Target, the bacterial 50S ribosomal protein L30: MTKTTTGKGMGKMVRVTQVRSAIGGTTRQRESLRGLGLRRIGASAIVQDNPANRGLIRRVQHLLAVEE

Starting binder, a nanobody numbered sequentially along its chain: QVQLVESGGGSVQAGGSLRLSCAASGSTSSITAMGWFRQAPGKEREGVAALNVGSGNTYYANSVKGRFTVSLDNAKNTVYLQMNSLKPEDTALYYCAAFVVVYFSPSSVSFLDYWGQGTQVTVSA

Here is the predicted structure of the unmutated complex.
């Protein structure tokens, strides 16, 4: 089960998984999911932990599981 | 279960190029992302490049941007790291990694990470 993200190099990375549907969500929410590379329930991606990505995550946090 | 086999390492002079390969086998349809990490003697392991399988999005360490390119051949389940303009500070043991989501629900997500044995890259001045 042990997860290792990061150290130096790419900076801190976070793993985001879409666990809820975007159906009925706003355009901003769907665009935020697209910015994270998430297209459906079950999709998962690694993103850099930076202010831009944290903004995207915040907008759709109710749809995501986030692992740091 | 996923097995990863790296290849393509070796010795090269500064300014040279190498292409690393990482072939994945086993239950590869569950892989969500693949990446390359490196560790030089006496240093912490660091992320070099990563690729999200679904979106195709890529990420690079600042120290390698513009010089390294990660890519995926889905038909062969193989990720590559093209390393150009190599510098002595790129010398390290390079590892391939694959990331798998095994279970998710609104309240829980489980992951497994798979790692290769590593391939040595040595860049001489």
């Amino acid at each position: 089960m042990t997860k290792t993200t990061t150290g130096k190099g790419m900076g801190k990375m976070v793993r985001v998984t879409q666990v809820r549907s975007a159906i009925g969500g706003t355009t901003r929410q769907r665009e935020s999911l697209r910015g994270l590379g998430l297209r459906r329930i079950g999709a998962s991606a690694i993103v850099q932990d930076n202010p831009a990505n944290r903004g995207l995550i915040r907008r759709v946090q109710h749809l995501l599981a986030v692992e740091e | 279960q996923v097995q990863l086999v790296e290849s393509g390492g070796g010795s090269v002079q500064a300014g040279g190029s190498l292409r690393l390969s990482c072939a994945a086998s086993g239950s590869t349809s569950s892989i969500t992302a693949m990446g390359w990490f490196r560790q030089a003697p006496g240093k912490e392991r660091e992320g070099v490049a990563a690729l999200n399988v679904g979106s195709g999005n890529t990420y690079y360490a600042n120290s390698v941007k513009g010089r390294f390119t990660v890519s995926l051949d889905n038909a062969k389940n193989t990720v590559y790291l093209q390393m150009n303009s190599l510098k002595p500070e790129d010398t390290a043991l390079y590892y391939c990694a694959a990331f798998v989501v095994v279970y998710f629900s609104p309240s829980s997500v489980s992951f497994l990470d798979y790692w290769g044995q590593g391939t040595q890259v040595t860049v001489s001045a």

The site centers on the target's strands around Arg15, Ser44 and Ile46. The binder's CDR1 and CDR2 lie against the stretch from Ser44 to Gln48, its CDR3 covers Arg15, Thr17 and Val19, and its framework meets the loop at Lys8 and Gly9. Every structure and binding effect described here is computed, not measured.

## Step 1: position 111

Phe111→Lys makes predicted binding much weaker. In the starting design this CDR3 ring rests against the target's Arg15 and Glu67, but with lysine the model finds no reliable pose. Losing a broad surface and placing a positive charge near arginine may both contribute.

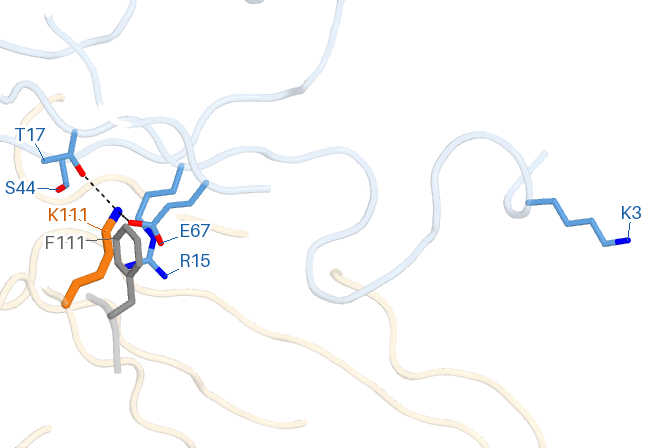
Phe111→Lys near the target's Arg15 and Glu67, with the old side chain gray, the new one orange and target residues blue. In every panel, a dashed line is a polar contact in that particular model; a bond that most other predictions lack is treated as absent in the text.

## Step 2: positions 105 and 111

Ser105→Leu with Phe111→Asp gives a far poorer predicted binder, again without a dependable pose. Ser105 only grazes the target's Val19, so losing the ring is the likelier cause. Aspartate could pair with the target's Arg15, but would also sit near its negative Glu67.

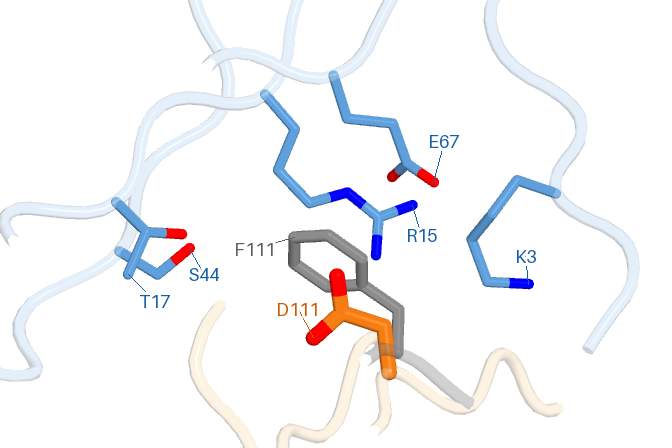
Phe111→Asp overlaid on the earlier pose, near the target's Arg15 and Glu67.

## Step 3: position 59

Tyr59→Ser leaves predicted binding about the same. The CDR2 tyrosine lies against the target's Met13, Val47 and Gln48. In a shifted pose, serine keeps Val47 and hydrogen-bonds to the backbone of Ile46, perhaps offsetting the lost packing. The starting design stays in place.

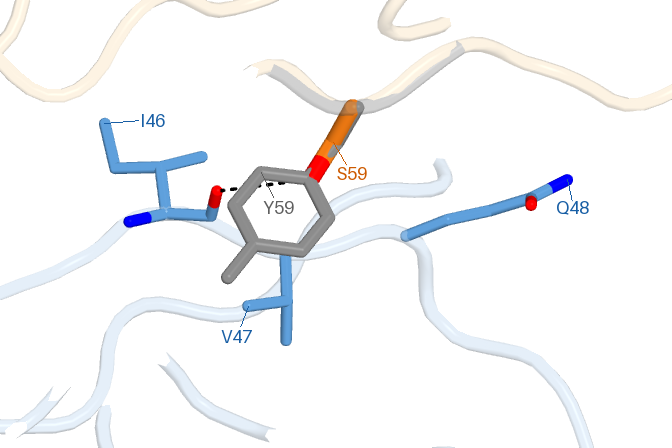
Tyr59→Ser by the target's Ile46, Val47 and Gln48, with the old binder overlaid on the new pose.

## Step 4: positions 32, 55 and 112

With Thr32→Val, Ser55→Asn and Leu112→Lys, predicted binding is stronger. In CDR2, the longer Asn55 keeps serine's contact with the target's Gly37 and adds a hydrogen bond to its backbone. Val32 in CDR1 touches the target's Ser44 as threonine did, while position 112 goes from brushing its Lys3 to no lasting contact.

The new bond is a plausible source of the gain, though no mutation is tested alone. All three carry forward into the best design so far.

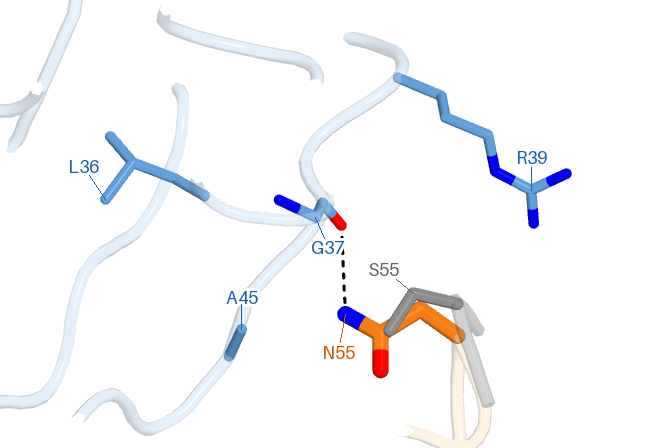
Ser55→Asn beside the target's Leu36, Gly37 and Arg39.

## Step 5: positions 101 and 111

Val101→Thr with Phe111→Lys leaves predicted binding essentially unchanged, and neither is kept. The pose shifts, Thr101 moves closer to the target's Ser44, and Lys111 lies along its Arg15 and Glu67. The binder's Tyr103 takes over from Phe104 against the target's Val19 and Ile41.

Lysine's cost in step 1 therefore seems to depend on the rest of the binder.

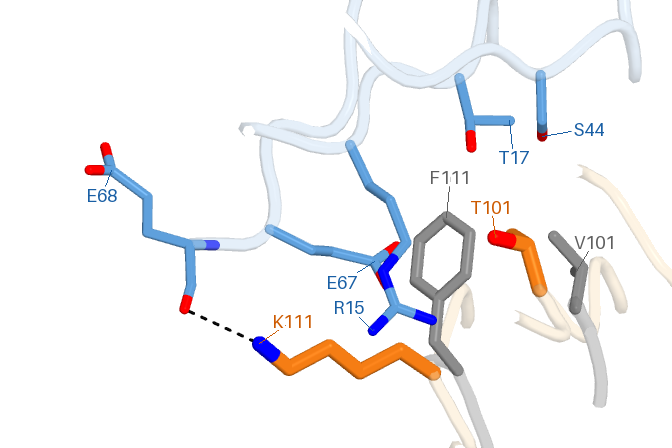
Phe111→Lys and Val101→Thr near the target's Arg15, Ser44 and Glu67.

## Step 6: positions 50, 106 and 113

The combination of Ala50→His, Pro106→Ile and Asp113→Ser is far less likely to bind, by the model, and has no settled pose. It removes Asp113's salt bridge to the target's Arg15, puts a ring where alanine touches the target's Met10, and replaces a proline that may shape CDR3. Any of these could be responsible.

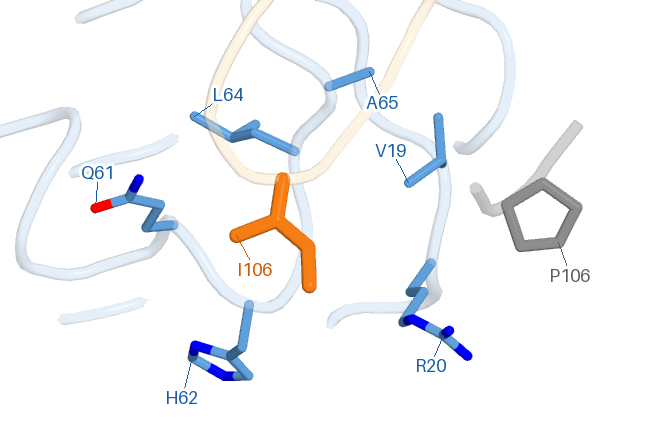
Pro106→Ile overlaid on the earlier pose, near the target's Val19 and Arg20.

## Step 7: position 111

Phe111→Arg reduces predicted binding. Arginine touches the target's Arg15 and Glu67 as the ring did, but brings its positive charge close to that of Arg15. Repulsion probably contributes, and the binder's Phe104 also leaves the target's Val19 and Ile41.

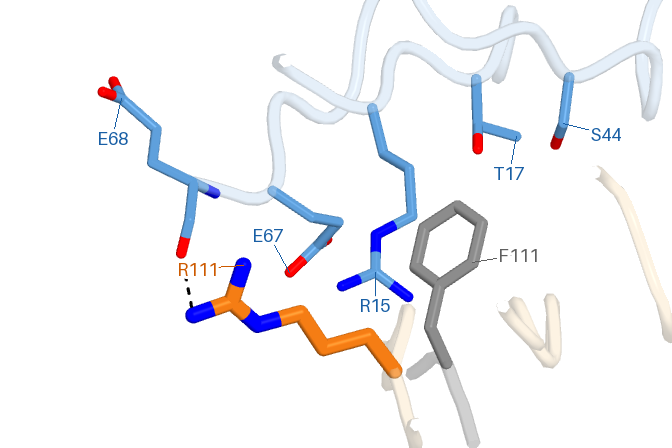
Phe111→Arg near the target's Arg15 and Glu67.

## Step 8: positions 52 and 106

Together, Asn52→Leu and Pro106→Gln underperform badly in silico, yielding no credible pose. Asn52 in CDR2 rests on the target's Ala45 and hydrogen-bonds to its Ile46 backbone, a bond leucine's side chain cannot make. Pro106 hardly meets the target, though replacing it could alter the loop.

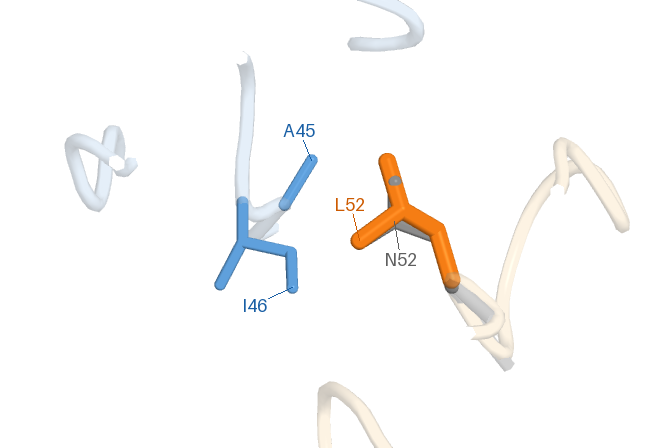
Asn52→Leu overlaid on the earlier pose, beside the target's Ala45 and Ile46.

## Step 9: positions 50, 52 and 99

After Ala50→Phe, Asn52→Leu and Phe99→Gln, predicted binding is much weaker and the binder cannot be placed with confidence. Phe99 has only a glancing contact with the target's Arg15 to lose. The repeated loss of Asn52's hydrogen bond is one suspect, and crowding by Phe50 near the target's Met10 is another.

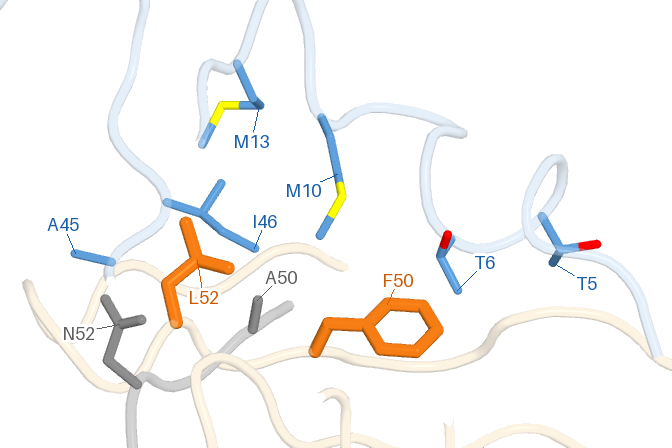
Asn52→Leu and Ala50→Phe near the target's Met10, Ala45 and Ile46.

## Step 10: positions 101 and 105

Val101→Asn plus Ser105→Phe makes a poorer predicted binder. Where valine only skims the target's Ser44, asparagine hydrogen-bonds to both Ser44 and Thr17. However, Phe105 finds no stable partner, and the binder's Phe104 leaves the target's Val19, Ile41 and Gly42. Added hydrogen bonds may count for little if the surrounding loop fits less well.

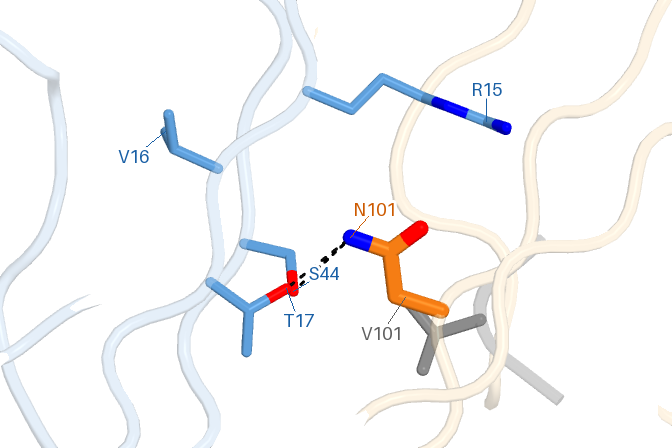
Val101→Asn by the target's Thr17 and Ser44.

## Step 11: position 50

Ala50→Gln improves predicted binding and joins the best design so far. Alanine reaches only the target's Met10, whereas glutamine also packs against its Ile46 and hydrogen-bonds to that residue's backbone. The binder's Tyr59 gives up a bond to the same backbone but gains contact with the target's Val47, and Phe99 settles against Ile46.

This mutation acts alone, and its flexible, polar side chain appears to fill space that alanine leaves empty.

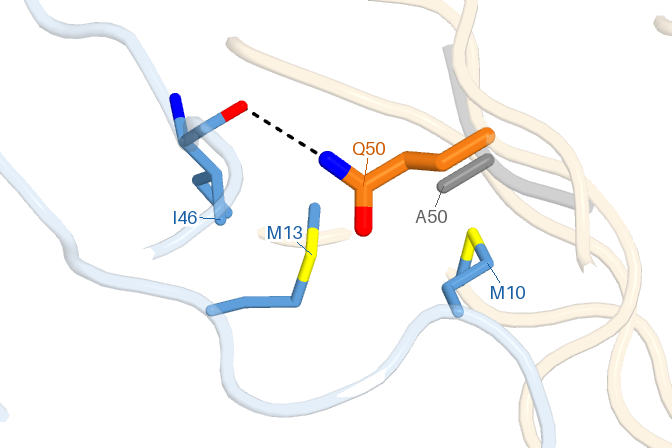
Ala50→Gln among the target's Met10, Met13 and Ile46.

## Step 12: positions 104 and 111

Phe104→Leu with Phe111→Trp outperforms the best design so far in silico, and both carry forward. Phe111 touches the target's Arg15 and Ser44 in the preceding model, while the larger, still uncharged tryptophan also spans Ile46 and Glu67. Leu104 gives up the ring's contacts with the target's Val19, Ile41 and Gly42, but the binder's Tyr103 gains a hydrogen bond to the Gly42 backbone.

Tryptophan's wider coverage is the likely benefit, although it is not isolated. Gln50 loses its backbone hydrogen bond here, so that bond seems dispensable.

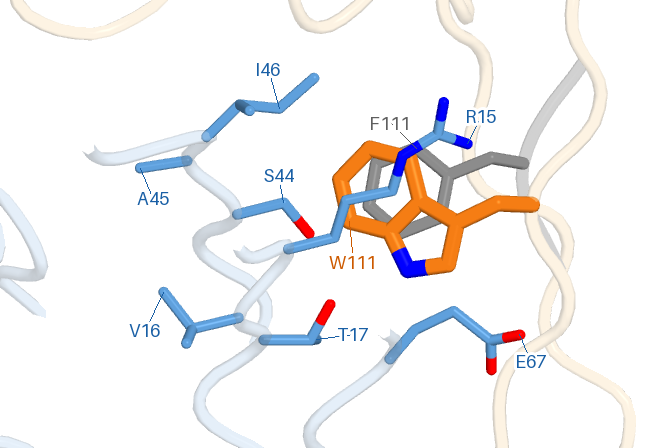
Phe111→Trp by the target's Arg15, Ser44, Ile46 and Glu67.

## Step 13: positions 52, 59 and 107

With Asn52→Val, Tyr59→Phe and Ser107→Gly, predicted binding is greatly reduced and no convincing pose emerges. Phe59 retains the ring that lies on the target's Met13 and Gln48, and Ser107 makes only marginal contact. Suspicion again falls on losing Asn52's bond to the target's Ile46 backbone, though glycine could also loosen CDR3.

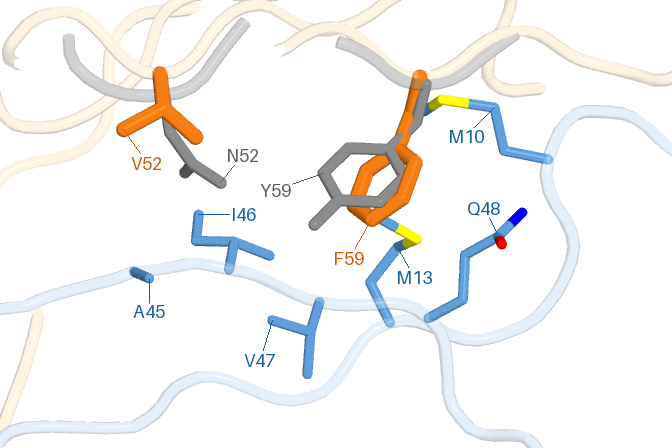
Tyr59→Phe and Asn52→Val overlaid on the earlier pose, near the target's Met13, Ile46 and Gln48.

## Step 14: positions 99, 103 and 111

Phe99→Asp, Tyr103→Leu and Trp111→Asp make the design much less likely to bind, by the model, with no trustworthy pose. The rings at 99 and 111 both cover the target's Arg15 and Ile46, while Tyr103 touches its Thr17 and bonds to its Gly42 backbone. Negative charges near arginine apparently cannot make up for removing all three aromatics.

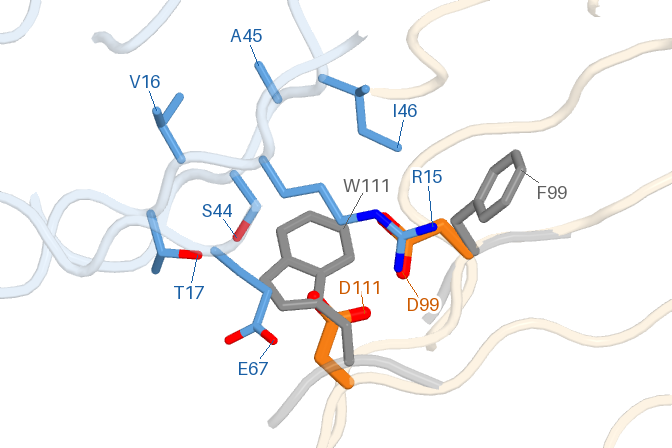
Trp111→Asp and Phe99→Asp overlaid on the earlier pose, near the target's Arg15, Ile46 and Glu67.

## Step 15: positions 99 and 106

Phe99→Arg and Pro106→Tyr produce a far poorer predicted binder, whose placement is uncertain. Arginine replaces a ring lying on the target's Arg15 and Ile46, plausibly putting like charges together. The proline, which just brushes the target's Val19, is also lost, so the cause is unresolved.

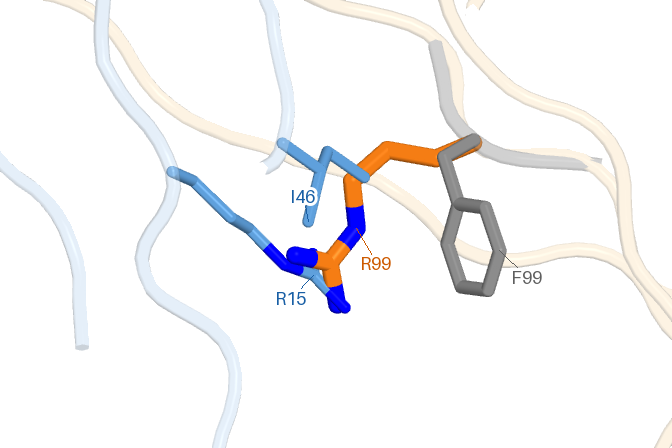
Phe99→Arg overlaid on the earlier pose, beside the target's Arg15 and Ile46.

## Step 16: position 57

Asn57→His makes no appreciable difference to predicted binding and is not kept. Both side chains make only faint contact with the target's Gly37, suggesting that this CDR2 position lies at the rim of the interface.

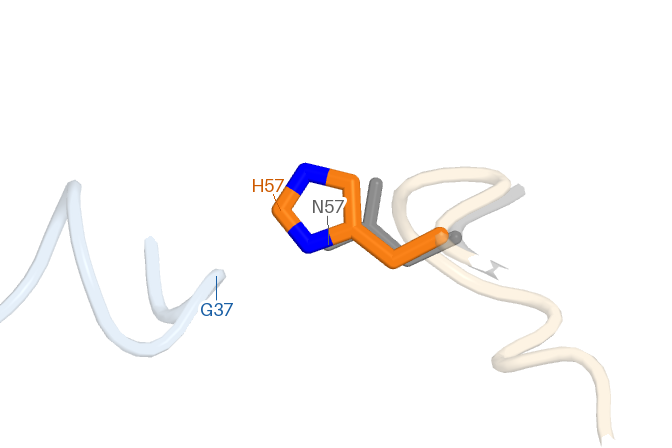
Asn57→His near the target's Gly37.

## Step 17: positions 32, 50 and 111

Under Val32→Asp, Gln50→Ala and Trp111→Phe, predicted binding is far weaker, with no clear pose. Two mutations undo the larger side chains at the target's Met10 and Arg15. Since Ala50 and Phe111 supported a pose earlier, the new charge against the target's Ser44 may add to the damage.

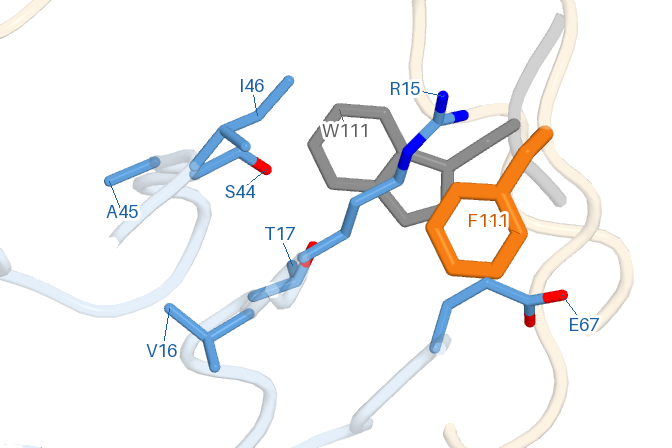
Trp111→Phe overlaid on the earlier pose, near the target's Arg15, Ser44, Ile46 and Glu67.

The best design overall comes from step 12. It carries Thr32→Val, Ala50→Gln, Ser55→Asn, Phe104→Leu, Phe111→Trp and Leu112→Lys, has a confidently modelled interface, and is a far better predicted binder than the start.

Its sequence: QVQLVESGGGSVQAGGSLRLSCAASGSTSSIVAMGWFRQAPGKEREGVAQLNVGNGNTYYANSVKGRFTVSLDNAKNTVYLQMNSLKPEDTALYYCAAFVVVYLSPSSVSWKDYWGQGTQVTVSA

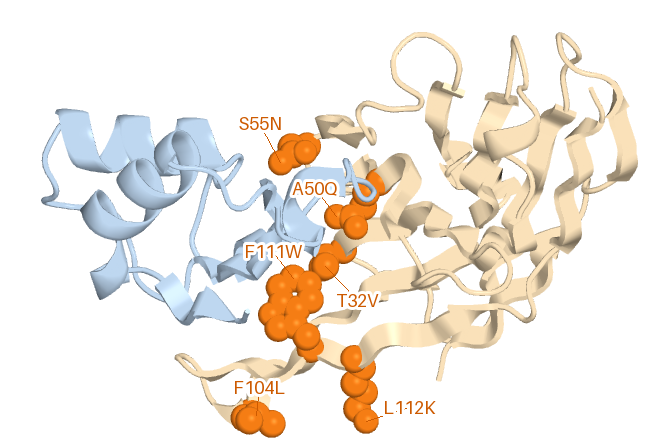
The whole final complex, with the target pale blue, the binder pale orange and side chains that differ from the start as orange spheres.

For this target, the predictions favor broad, uncharged coverage of Arg15 and Ile46, supplied by the binder's Trp111 and Phe99, with Asp113 forming a salt bridge to Arg15. They also favor polar side chains that reach exposed target backbone: Asn52 to Ile46, Asn55 to Gly37 and Tyr103 to Gly42. At binder position 50, glutamine fits against the target's Met10 better than alanine, while position 32 accepts a small neutral residue against the target's Ser44. Binder positions 57 and 59 tolerate some change.

The predictions argue against charges at binder positions 99 and 111, although Lys111 is tolerated in one setting. Nonpolar replacements for Asn52, rings at 50, aspartate at 32 and loss of Pro106 or Asp113 also accompany much weaker predicted binding, but only ever alongside other mutations, so those cautions are less certain.